Shaping an antibody interface for a cupin domain-containing protein

How can one binding surface satisfy both exposed carboxylates and hydrophobic rings? The target, a cupin domain-containing protein from Actinomycetes, presents phenylalanine-bearing strands beside loops rich in aspartate and glutamate. Rings can shed water readily, whereas acids that lose it need hydrogen bonds or positive charges in return. The binder is an antibody Fv. All structures and binding outcomes here are predicted by computation, and none comes from an experiment.

Target sequence: MLIEPDGADDDEFWFVAVAGEDYGVDVSTIHLSTNQVGQSPPLHQHPYPETVVVLRGRSEFTIGSELRAVGAGTTLIIPAFTPHTFRVLGDGRYESLAHHLSPKFVTEEL

Starting antibody: VH: QVQLQQSGADLVRPGASVKLSCTASGFSLEGHTMHWVKQRPEQGLEWIGRINPSTGKTKYAPKFQDKATLTADTSSNTAYLQLSSLTSEDTAVYYCGRFFFVFSWGQGTTLTVSS VL: DIVMTQSQKLMSTSVGDRVSITCKASQITNHRIAWYQQKPGQSPKPLIYLVTTRATGVPDRFTGSGSGTDFTLTINNVQSDDLADYFCLQDRKNQVTFGAGTKLELK

This is the structural model for those sequences.
């Protein structure tokens, strides 16, 4: 089963969301790409752990009380019920792959 | 506070052009894709297109490709929608919006095209 | 183009009821479905995005569900303040199409 990207590098922001429940798998993914510097989603949390692999560029993550700048190759572990957000840093396109350890996306904006 | 402030209501004649504005406050327009939407009571909401304010690159819905021109001026933090060759079909409320997973909309501009 | 269809244009309800508003896409939307509330003279207000995620400040009596091409906004324990127009949209490839909307009114 194959799901193609939902945008190209000339799009300012694109993402592909795959809910595991639609395919009988226990993990859901968000693959995103953006050059929208300084943009942040609302602070949020999930009832499940999340991993984020930074594929390209740099961002600043808030995870619980910690604030860290991260770049390509970094893997982040975000425990269940842990408030988090990110902000794209202004040194090029940012791209990441998030694994939500759940067949369903469940997000609480804070 | 993040806000999108749109230009005031406008009354124009058929055949003219109009340029509607959308000014951002609380964030820089540069690096944020801006969208425009048309709303008529019986026709609902229609997406006009989007612009990258940093590069000027645009994408339009096919229906609006010969009607609308999107521009942006990052120095004034303002996005623009120009509508040409106006007809009564262009009478509507026009919204600008910033998209990041969900839209944040301006307050809308009412355009009336009347003889 | 992806066509979004809301088959119910008008729904009548009573305070305290449970209401389900449906939306069907003409093709797969890759989970890129949102619901907005609009009251007369106001800009649309986000309710739900990514099928199920409530926007900040939205009460938990609003829930989103669905998969494939069939999506539902459910309002539990309807309040008088919930009387509005509701529309779905899809934003796949950063290109947007809207449902025609469903008006919710009191019986």
């Amino acid at each position: 089963m194959l799901i193609e990207p939902d945008g190209a590098d000339d799009d300012e922001f694109w993402f592909v969301a795959v809910a595991g429940e639609d395919y009988g798998v226990d993990v859901s993914t968000i693959h995103l790409s953006t050059n929208q510097v300084g943009q942040s989603p609302p602070l949020h949390q999930h009832p499940y752990p999340e991993t984020v692999v930074v594929l390209r560029g740099r961002s600043e993550f808030t995870i619980g009380s910690e604030l860290r700048a991260v770049g390509a190759g970094t893997t982040l572990i975000i425990p269940a019920f842990t408030p988090h957000t990110f902000r794209v840093l202004g040194d090029g396109r940012y791209e990441s792959l998030a694994h939500h350890l759940s067949p369903k996306f469940v997000t609480e904006e804070l | 506070q993040v806000q999108l402030q749109q230009s005031g209501a406008d009354l124009v004649r058929p055949g003219a052009s109009v340029k509607l504005s959308c000014t951002a406050s609380g964030f820089s327009l540069e690096g944020h894709t801006m969208h425009w939407v048309k709303q008529r009571p019986e026709q609902g909401l229609e997406w006009i297109g989007r612009i990258n304010p940093s590069t000027g690159k645009t994408k339009y819905a096919p229906k609006f490709q010969d009607k609308a021109t999107l521009t942006a001026d990052t120095s004034s933090n303002t996005a623009y929608l120009q509508l040409s060759s106006l007809t009564s079909e262009d009478t509507a409320v026009y919204y600008c919006g910033r998209f990041f997973f969900v839209f944040s909309w301006g307050q809308g501009t009412t355009l009336t095209v009347s003889s | 183009d992806i066509v979004m269809t809301q088959s119910q244009k008008l729904m009548s309800t009573s305070v305290g009821d449970r209401v389900s508003i449906t939306c069907k896409a003409s093709q797969i939307t890759n989970h890129r479905i949102a619901w907005y509330q609009q009251k007369p003279g106001q800009s649309p207000k986000p309710l739900i995005y990514l099928v199920t995620t409530r926007a900040t400040g939205v009460p938990d009596r609003f829930t989103g569900s669905g998969s494939g091409t069939d999506f539902t906004l459910t309002i539990n324990n309807v309040q008088s303040d919930d009387l509005a127009d509701y529309f779905c949209l899809q934003d796949r490839k950063n290109q947007v199409t809207f449902g025609a909307g469903t008006k919710l009114e009191l019986k």

Numbering is sequential along each chain and follows no antibody scheme. At the start, heavy-chain Phe99, Phe100 and Phe101 gather around target Phe13, while heavy-chain Phe101 and light-chain Arg32 and Leu50 meet target Phe15. Around them, the heavy chain engages target Asp11 and Glu12, and the light chain target Asp6 and Glu109. Each round makes one change to the parent, the best design so far, and only an improvement is carried forward.

In round 1, heavy-chain T33K makes the modelled interface deteriorate. This CDR-H1 threonine hydrogen-bonds to target Glu12. Lysine instead forms a salt bridge with target Asp10 and bonds to the backbone of target Phe13. Light-chain Asn30 gains a bond to target Asp6, but heavy-chain Phe99 and light-chain Asn94 lose their hold on target Phe13, which may outweigh the gains.

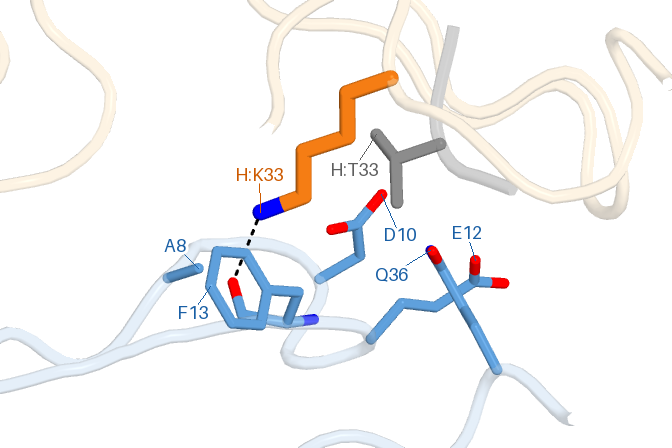
Heavy-chain T33K near target Asp10, Glu12 and Phe13, with the old side chain gray, the new one orange and target residues blue. Throughout, dashed lines are the polar contacts of just the one model drawn; the text counts only contacts that most of the models share.

Round 2, heavy-chain F99T, leaves predicted binding about the same. The CDR-H3 ring no longer rests against target Phe13, and threonine only grazes target Gln36. A new hydrogen bond from heavy-chain Arg98 to target Gln39 may compensate.

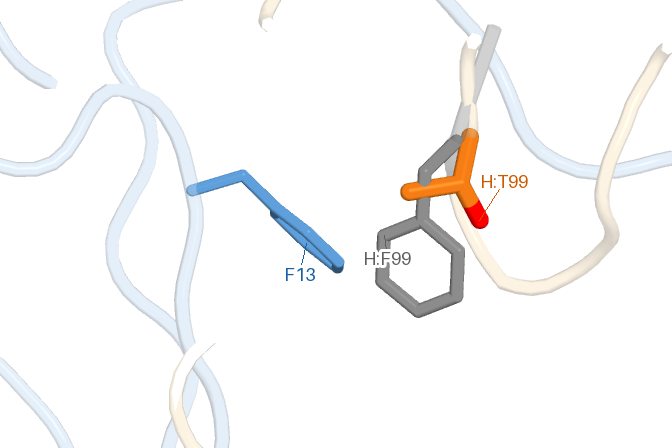
Heavy-chain F99T beside target Phe13.

With light-chain T56F in round 3, the modelled interface holds level. This CDR-L2 position keeps its backbone hydrogen bond to target Glu109, but trades its side-chain contacts with that acid for packing against target Leu110. The polar and nonpolar arrangements seem similarly useful.

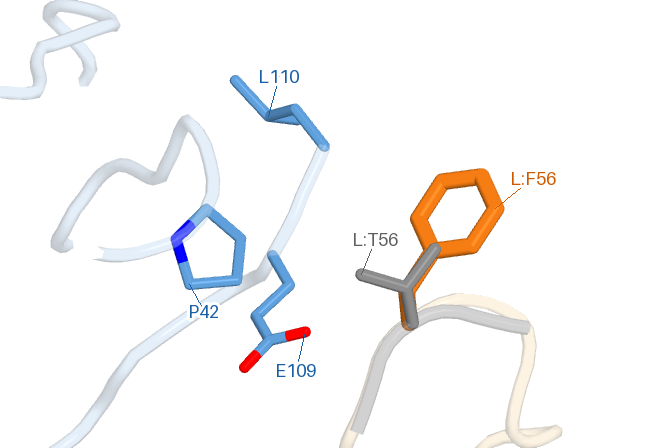
Light-chain T56F with target Pro42, Glu109 and Leu110.

Heavy-chain F100Y, in round 4, is about as likely to bind as the parent, by the model. Either CDR-H3 ring lies against target Phe13, Gln39 and Pro41, although tyrosine loses target Ser40. Light-chain contacts with target Ala17 and Phe105 also lapse. The added hydroxyl finds no steady partner and brings no evident benefit.

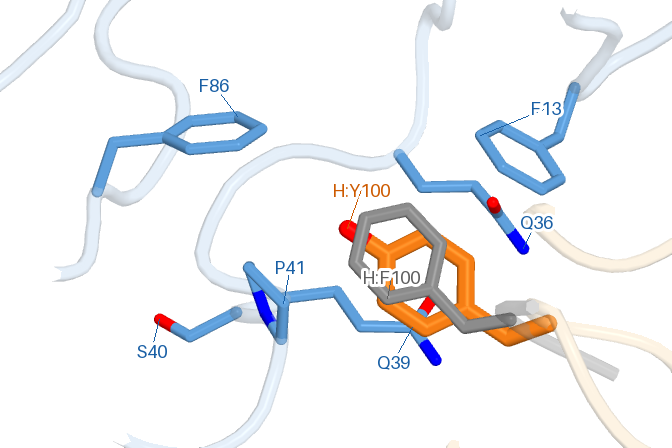
Heavy-chain F100Y among target Phe13, Gln39, Ser40 and Pro41.

Round 5 brings light-chain N30R, and the modelled interface improves. In CDR-L1, asparagine only brushes target Ile3, Asp6 and Ala17. Arginine hydrogen-bonds to the backbone of target Glu4 and lies along target Asp6. Its length and positive charge plausibly suit this acidic loop, enough to cover the loss of contact between light-chain His31 and target Ala17. This design becomes the parent.

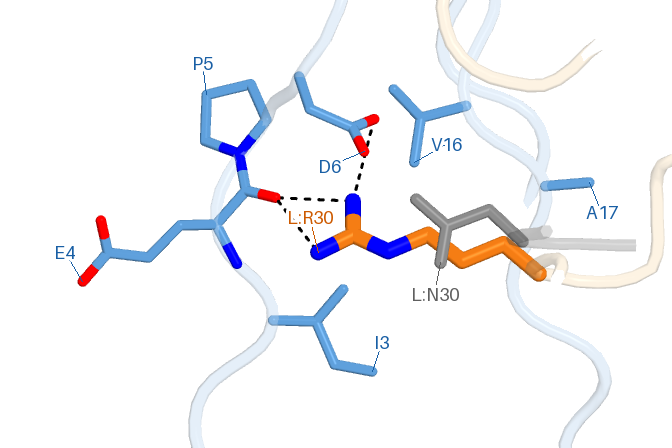
Light-chain N30R near target Ile3, Glu4, Asp6 and Ala17.

After light-chain R32K in round 6, the design is less likely to bind, by the model. At this CDR-L1 position, both residues lean on target Phe15 and hydrogen-bond to its backbone, so the contacts do not explain the decline. Arginine's flat guanidinium may fit beside a ring better than lysine's ammonium, despite their equal charge.

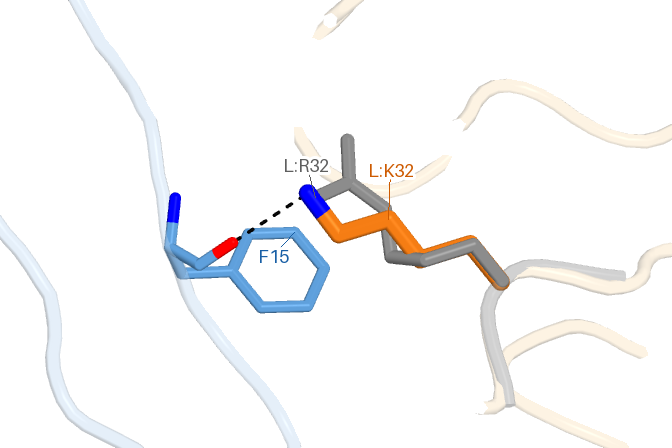
Light-chain R32K beside target Phe15.

In round 7, light-chain R30H causes the modelled interface to deteriorate. Histidine hydrogen-bonds to target Asp6, but gives up arginine's packing there and its bond to the backbone of target Glu4. Like the original asparagine, it is shorter and largely uncharged, which suggests that reach, charge or both matter here.

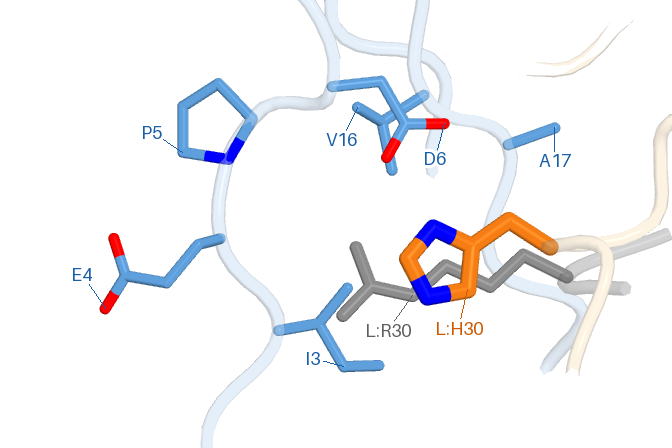
Light-chain R30H with target Glu4, Pro5 and Asp6.

Heavy-chain P53S makes no appreciable difference to predicted binding in round 8. Neither residue at this CDR-H2 position keeps a lasting contact with the target. Elsewhere, light-chain Thr52 loses its bond to the backbone of target Phe105, apparently at little cost.

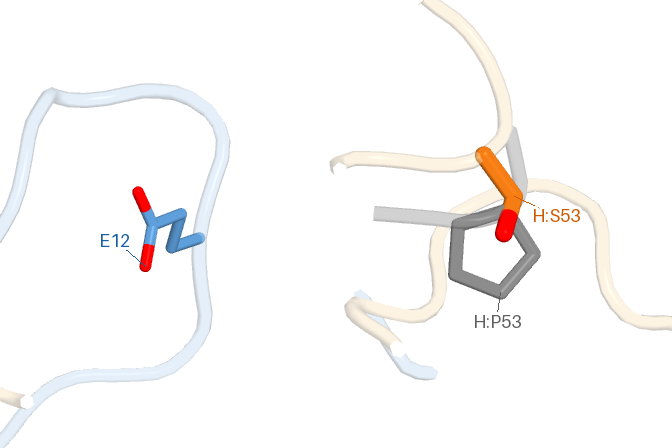
Heavy-chain P53S and target Glu12.

Round 9 introduces heavy-chain E30G, and the modelled interface is neither better nor worse. The CDR-H1 glutamate has no steady target partner, and glycine merely skims target Glu12. Removing an acid near an acidic loop might be expected to help, yet even with a new salt bridge between heavy-chain Arg50 and target Asp10, no advantage emerges.

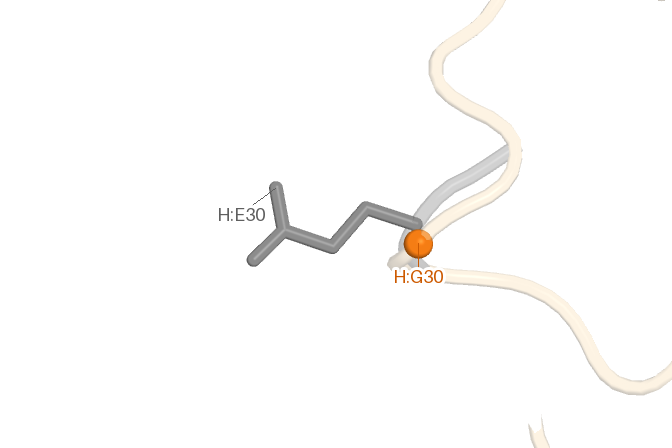
Heavy-chain E30G, with no target residue near enough to be drawn.

With light-chain Y49V in round 10, the modelled interface deteriorates sharply. This framework tyrosine rests against target Glu109 and hydrogen-bonds to it, while valine makes no stable contact. Other hydrogen bonds go too: light-chain Thr56 to target Glu109, light-chain Thr52 to target Phe105, and heavy-chain Gly31 to target Gln36. The tyrosine may therefore help seat the whole antibody, although it lies outside the CDRs.

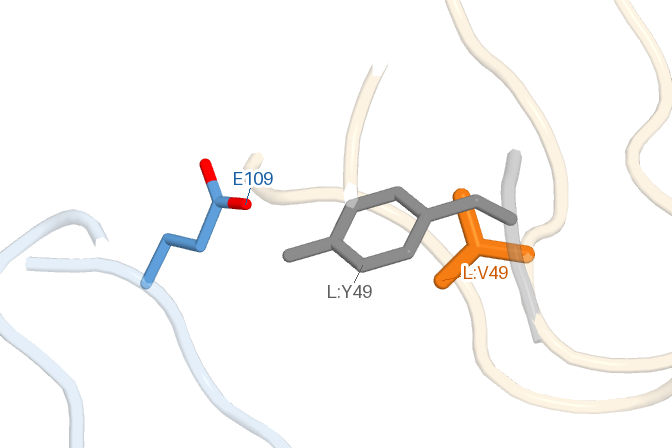
Light-chain Y49V beside target Glu109.

Heavy-chain F99R, in round 11, gives a design less likely to bind, by the model. Arginine only grazes target Phe13 and Phe15, replacing the ring's firm contact with the former, and light-chain Asn94 loses its bond to that residue's backbone. New links from heavy-chain His32 to target Gln36 and heavy-chain Lys57 to target Asp10 do not compensate. Since threonine is tolerated here, the likelier problem is a long, charged side chain among the rings.

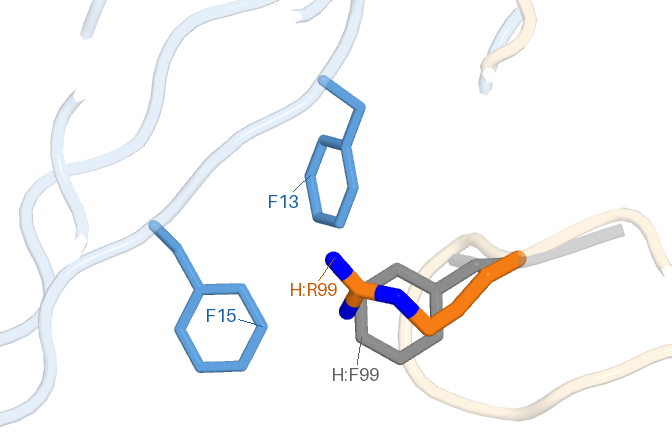
Heavy-chain F99R with target Phe13 and Phe15.

Round 12 makes heavy-chain T33V, and the modelled interface deteriorates. In the current parent, threonine has only a glancing contact with target Gln36. Valine presses against target Glu12, while heavy-chain Lys57 gains a salt bridge to target Asp10. These contacts offer no clear cause, but replacing a hydroxyl with a methyl beside an acid may be costly. Together with the lysine result, this suggests a preference for a small polar residue.

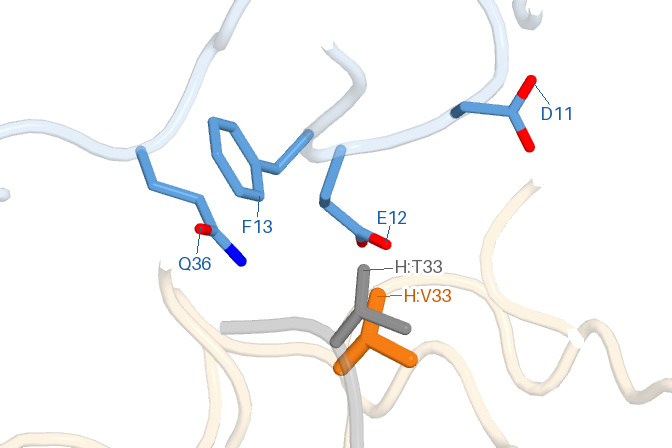
Heavy-chain T33V near target Asp11, Glu12, Phe13 and Gln36.

Predicted binding stays about level with light-chain T52I in round 13. The CDR-L2 hydrogen bond to the backbone of target Phe105 gives way to nonpolar contact with target Phe105 and Val106. Meanwhile, light-chain His31 leaves target Phe105 and bonds to target Asp22. The exchanges appear to cancel.

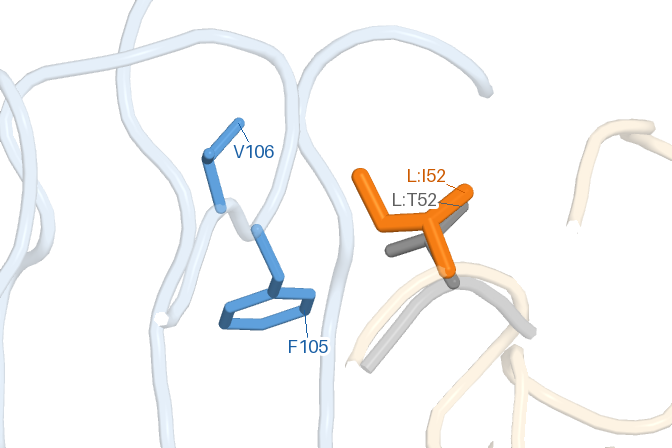
Light-chain T52I beside target Phe105 and Val106.

Light-chain L50E makes the round 14 design far less likely to bind, by the model. Both CDR-L2 side chains sit against target Phe15, and the heavy chain even gains contacts with target Gln36 and Gln39. The probable cause is chemical: glutamate brings a carboxylate onto a hydrophobic ring, on a target already rich in acids. A contact can persist and still become unfavorable.

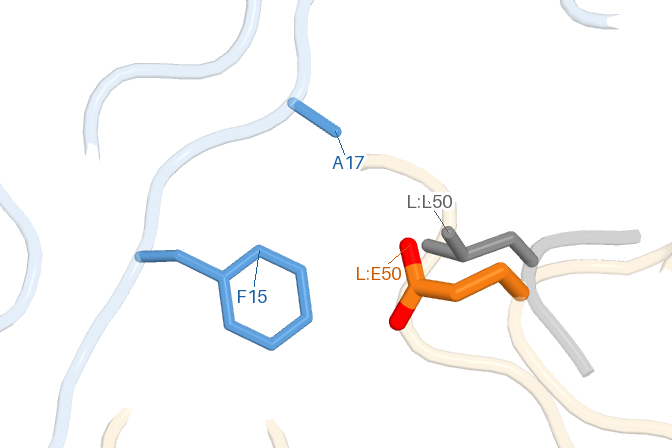
Light-chain L50E with target Phe15 and Ala17.

In round 15, light-chain T53S improves the modelled interface. Threonine in CDR-L2 simply rests against target Thr107, whereas serine hydrogen-bonds to that residue and to the backbone of target Phe105. Losing the methyl may free the hydroxyl to align with these partners. Heavy-chain Arg50 also gains a salt bridge with target Asp10, heavy-chain Phe101 meets target Ile30, and light-chain His31 reaches target Glu21. The change joins light-chain N30R in the parent.

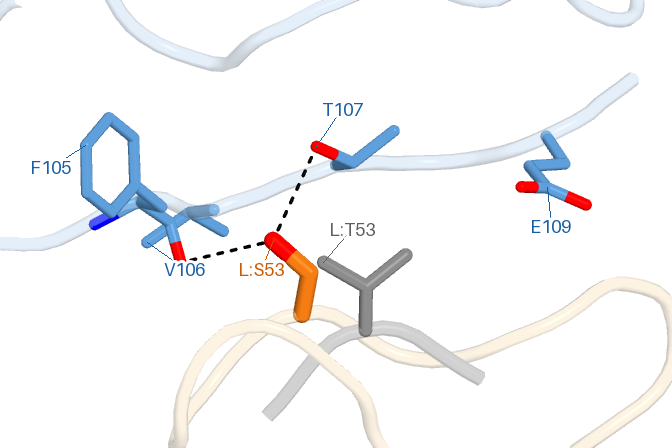
Light-chain T53S near target Phe105, Val106, Thr107 and Glu109.

Heavy-chain G31S, in round 16, yields a design more likely to bind, by the model. The CDR-H1 glycine only skirts target Gln36, Val37 and Gln39, while serine settles against target Gly38. Neighboring heavy-chain His32 now contacts target Gln39 and bonds to the backbone of target Ser40, and heavy-chain Phe100 reaches target Leu32. Serine may steady the loop, since it allows fewer backbone conformations than glycine. The change is kept.

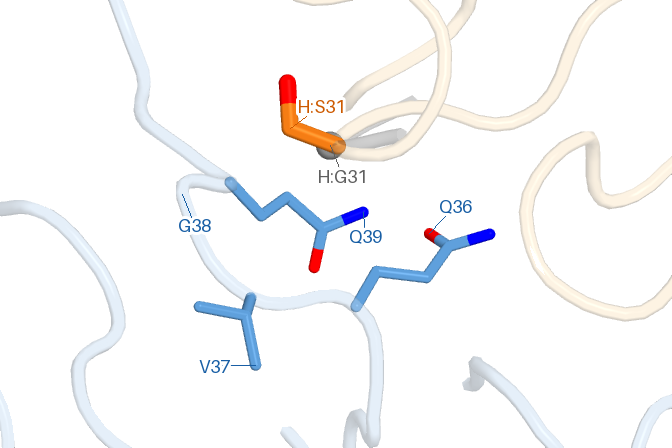
Heavy-chain G31S alongside target Gln36, Val37, Gly38 and Gln39.

The best design overall combines light-chain N30R and T53S with heavy-chain G31S. By the model, it is far more likely to bind than the starting antibody, and its interface is predicted with confidence.

Final antibody: VH: QVQLQQSGADLVRPGASVKLSCTASGFSLESHTMHWVKQRPEQGLEWIGRINPSTGKTKYAPKFQDKATLTADTSSNTAYLQLSSLTSEDTAVYYCGRFFFVFSWGQGTTLTVSS VL: DIVMTQSQKLMSTSVGDRVSITCKASQITRHRIAWYQQKPGQSPKPLIYLVTSRATGVPDRFTGSGSGTDFTLTINNVQSDDLADYFCLQDRKNQVTFGAGTKLELK

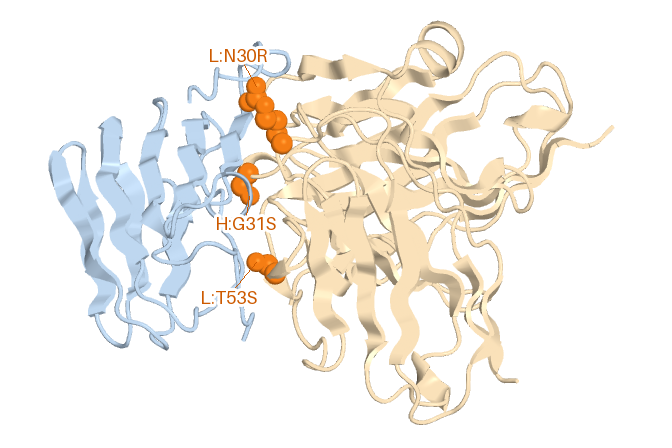
The whole final complex, with the target pale blue, the antibody pale orange and the side chains that differ from the start as orange spheres.

For this target, the predictions favor a hydrophobic center with a polar, partly positive rim. Heavy-chain Phe99, Phe100 and Phe101 cover the patch around target Phe13 and Phe15, with threonine tolerated at position 99 and tyrosine at 100. Light-chain Leu50 adds nonpolar surface, against target Phe105 in the final model, and light-chain position 32 prefers arginine to lysine beside target Phe15.

At the rim, they favor a long, positive arginine at light-chain position 30 for target Glu4 and Asp6, and tyrosine at light-chain position 49 for target Glu109. Small hydroxyl-bearing residues suit the close approaches to loops: light-chain Ser53 at target Phe105 and Thr107, heavy-chain Ser31 at target Gly38, and heavy-chain Thr33 at target Gln36.

The largest predicted losses come from replacing light-chain Tyr49 with valine and placing an acid at light-chain position 50. Arginine at heavy-chain position 99 and lysine or valine at heavy-chain position 33 are also disfavored. Acidic as this target is, the predictions favor added positive charge where it can reach an acidic loop without disturbing the aromatic center.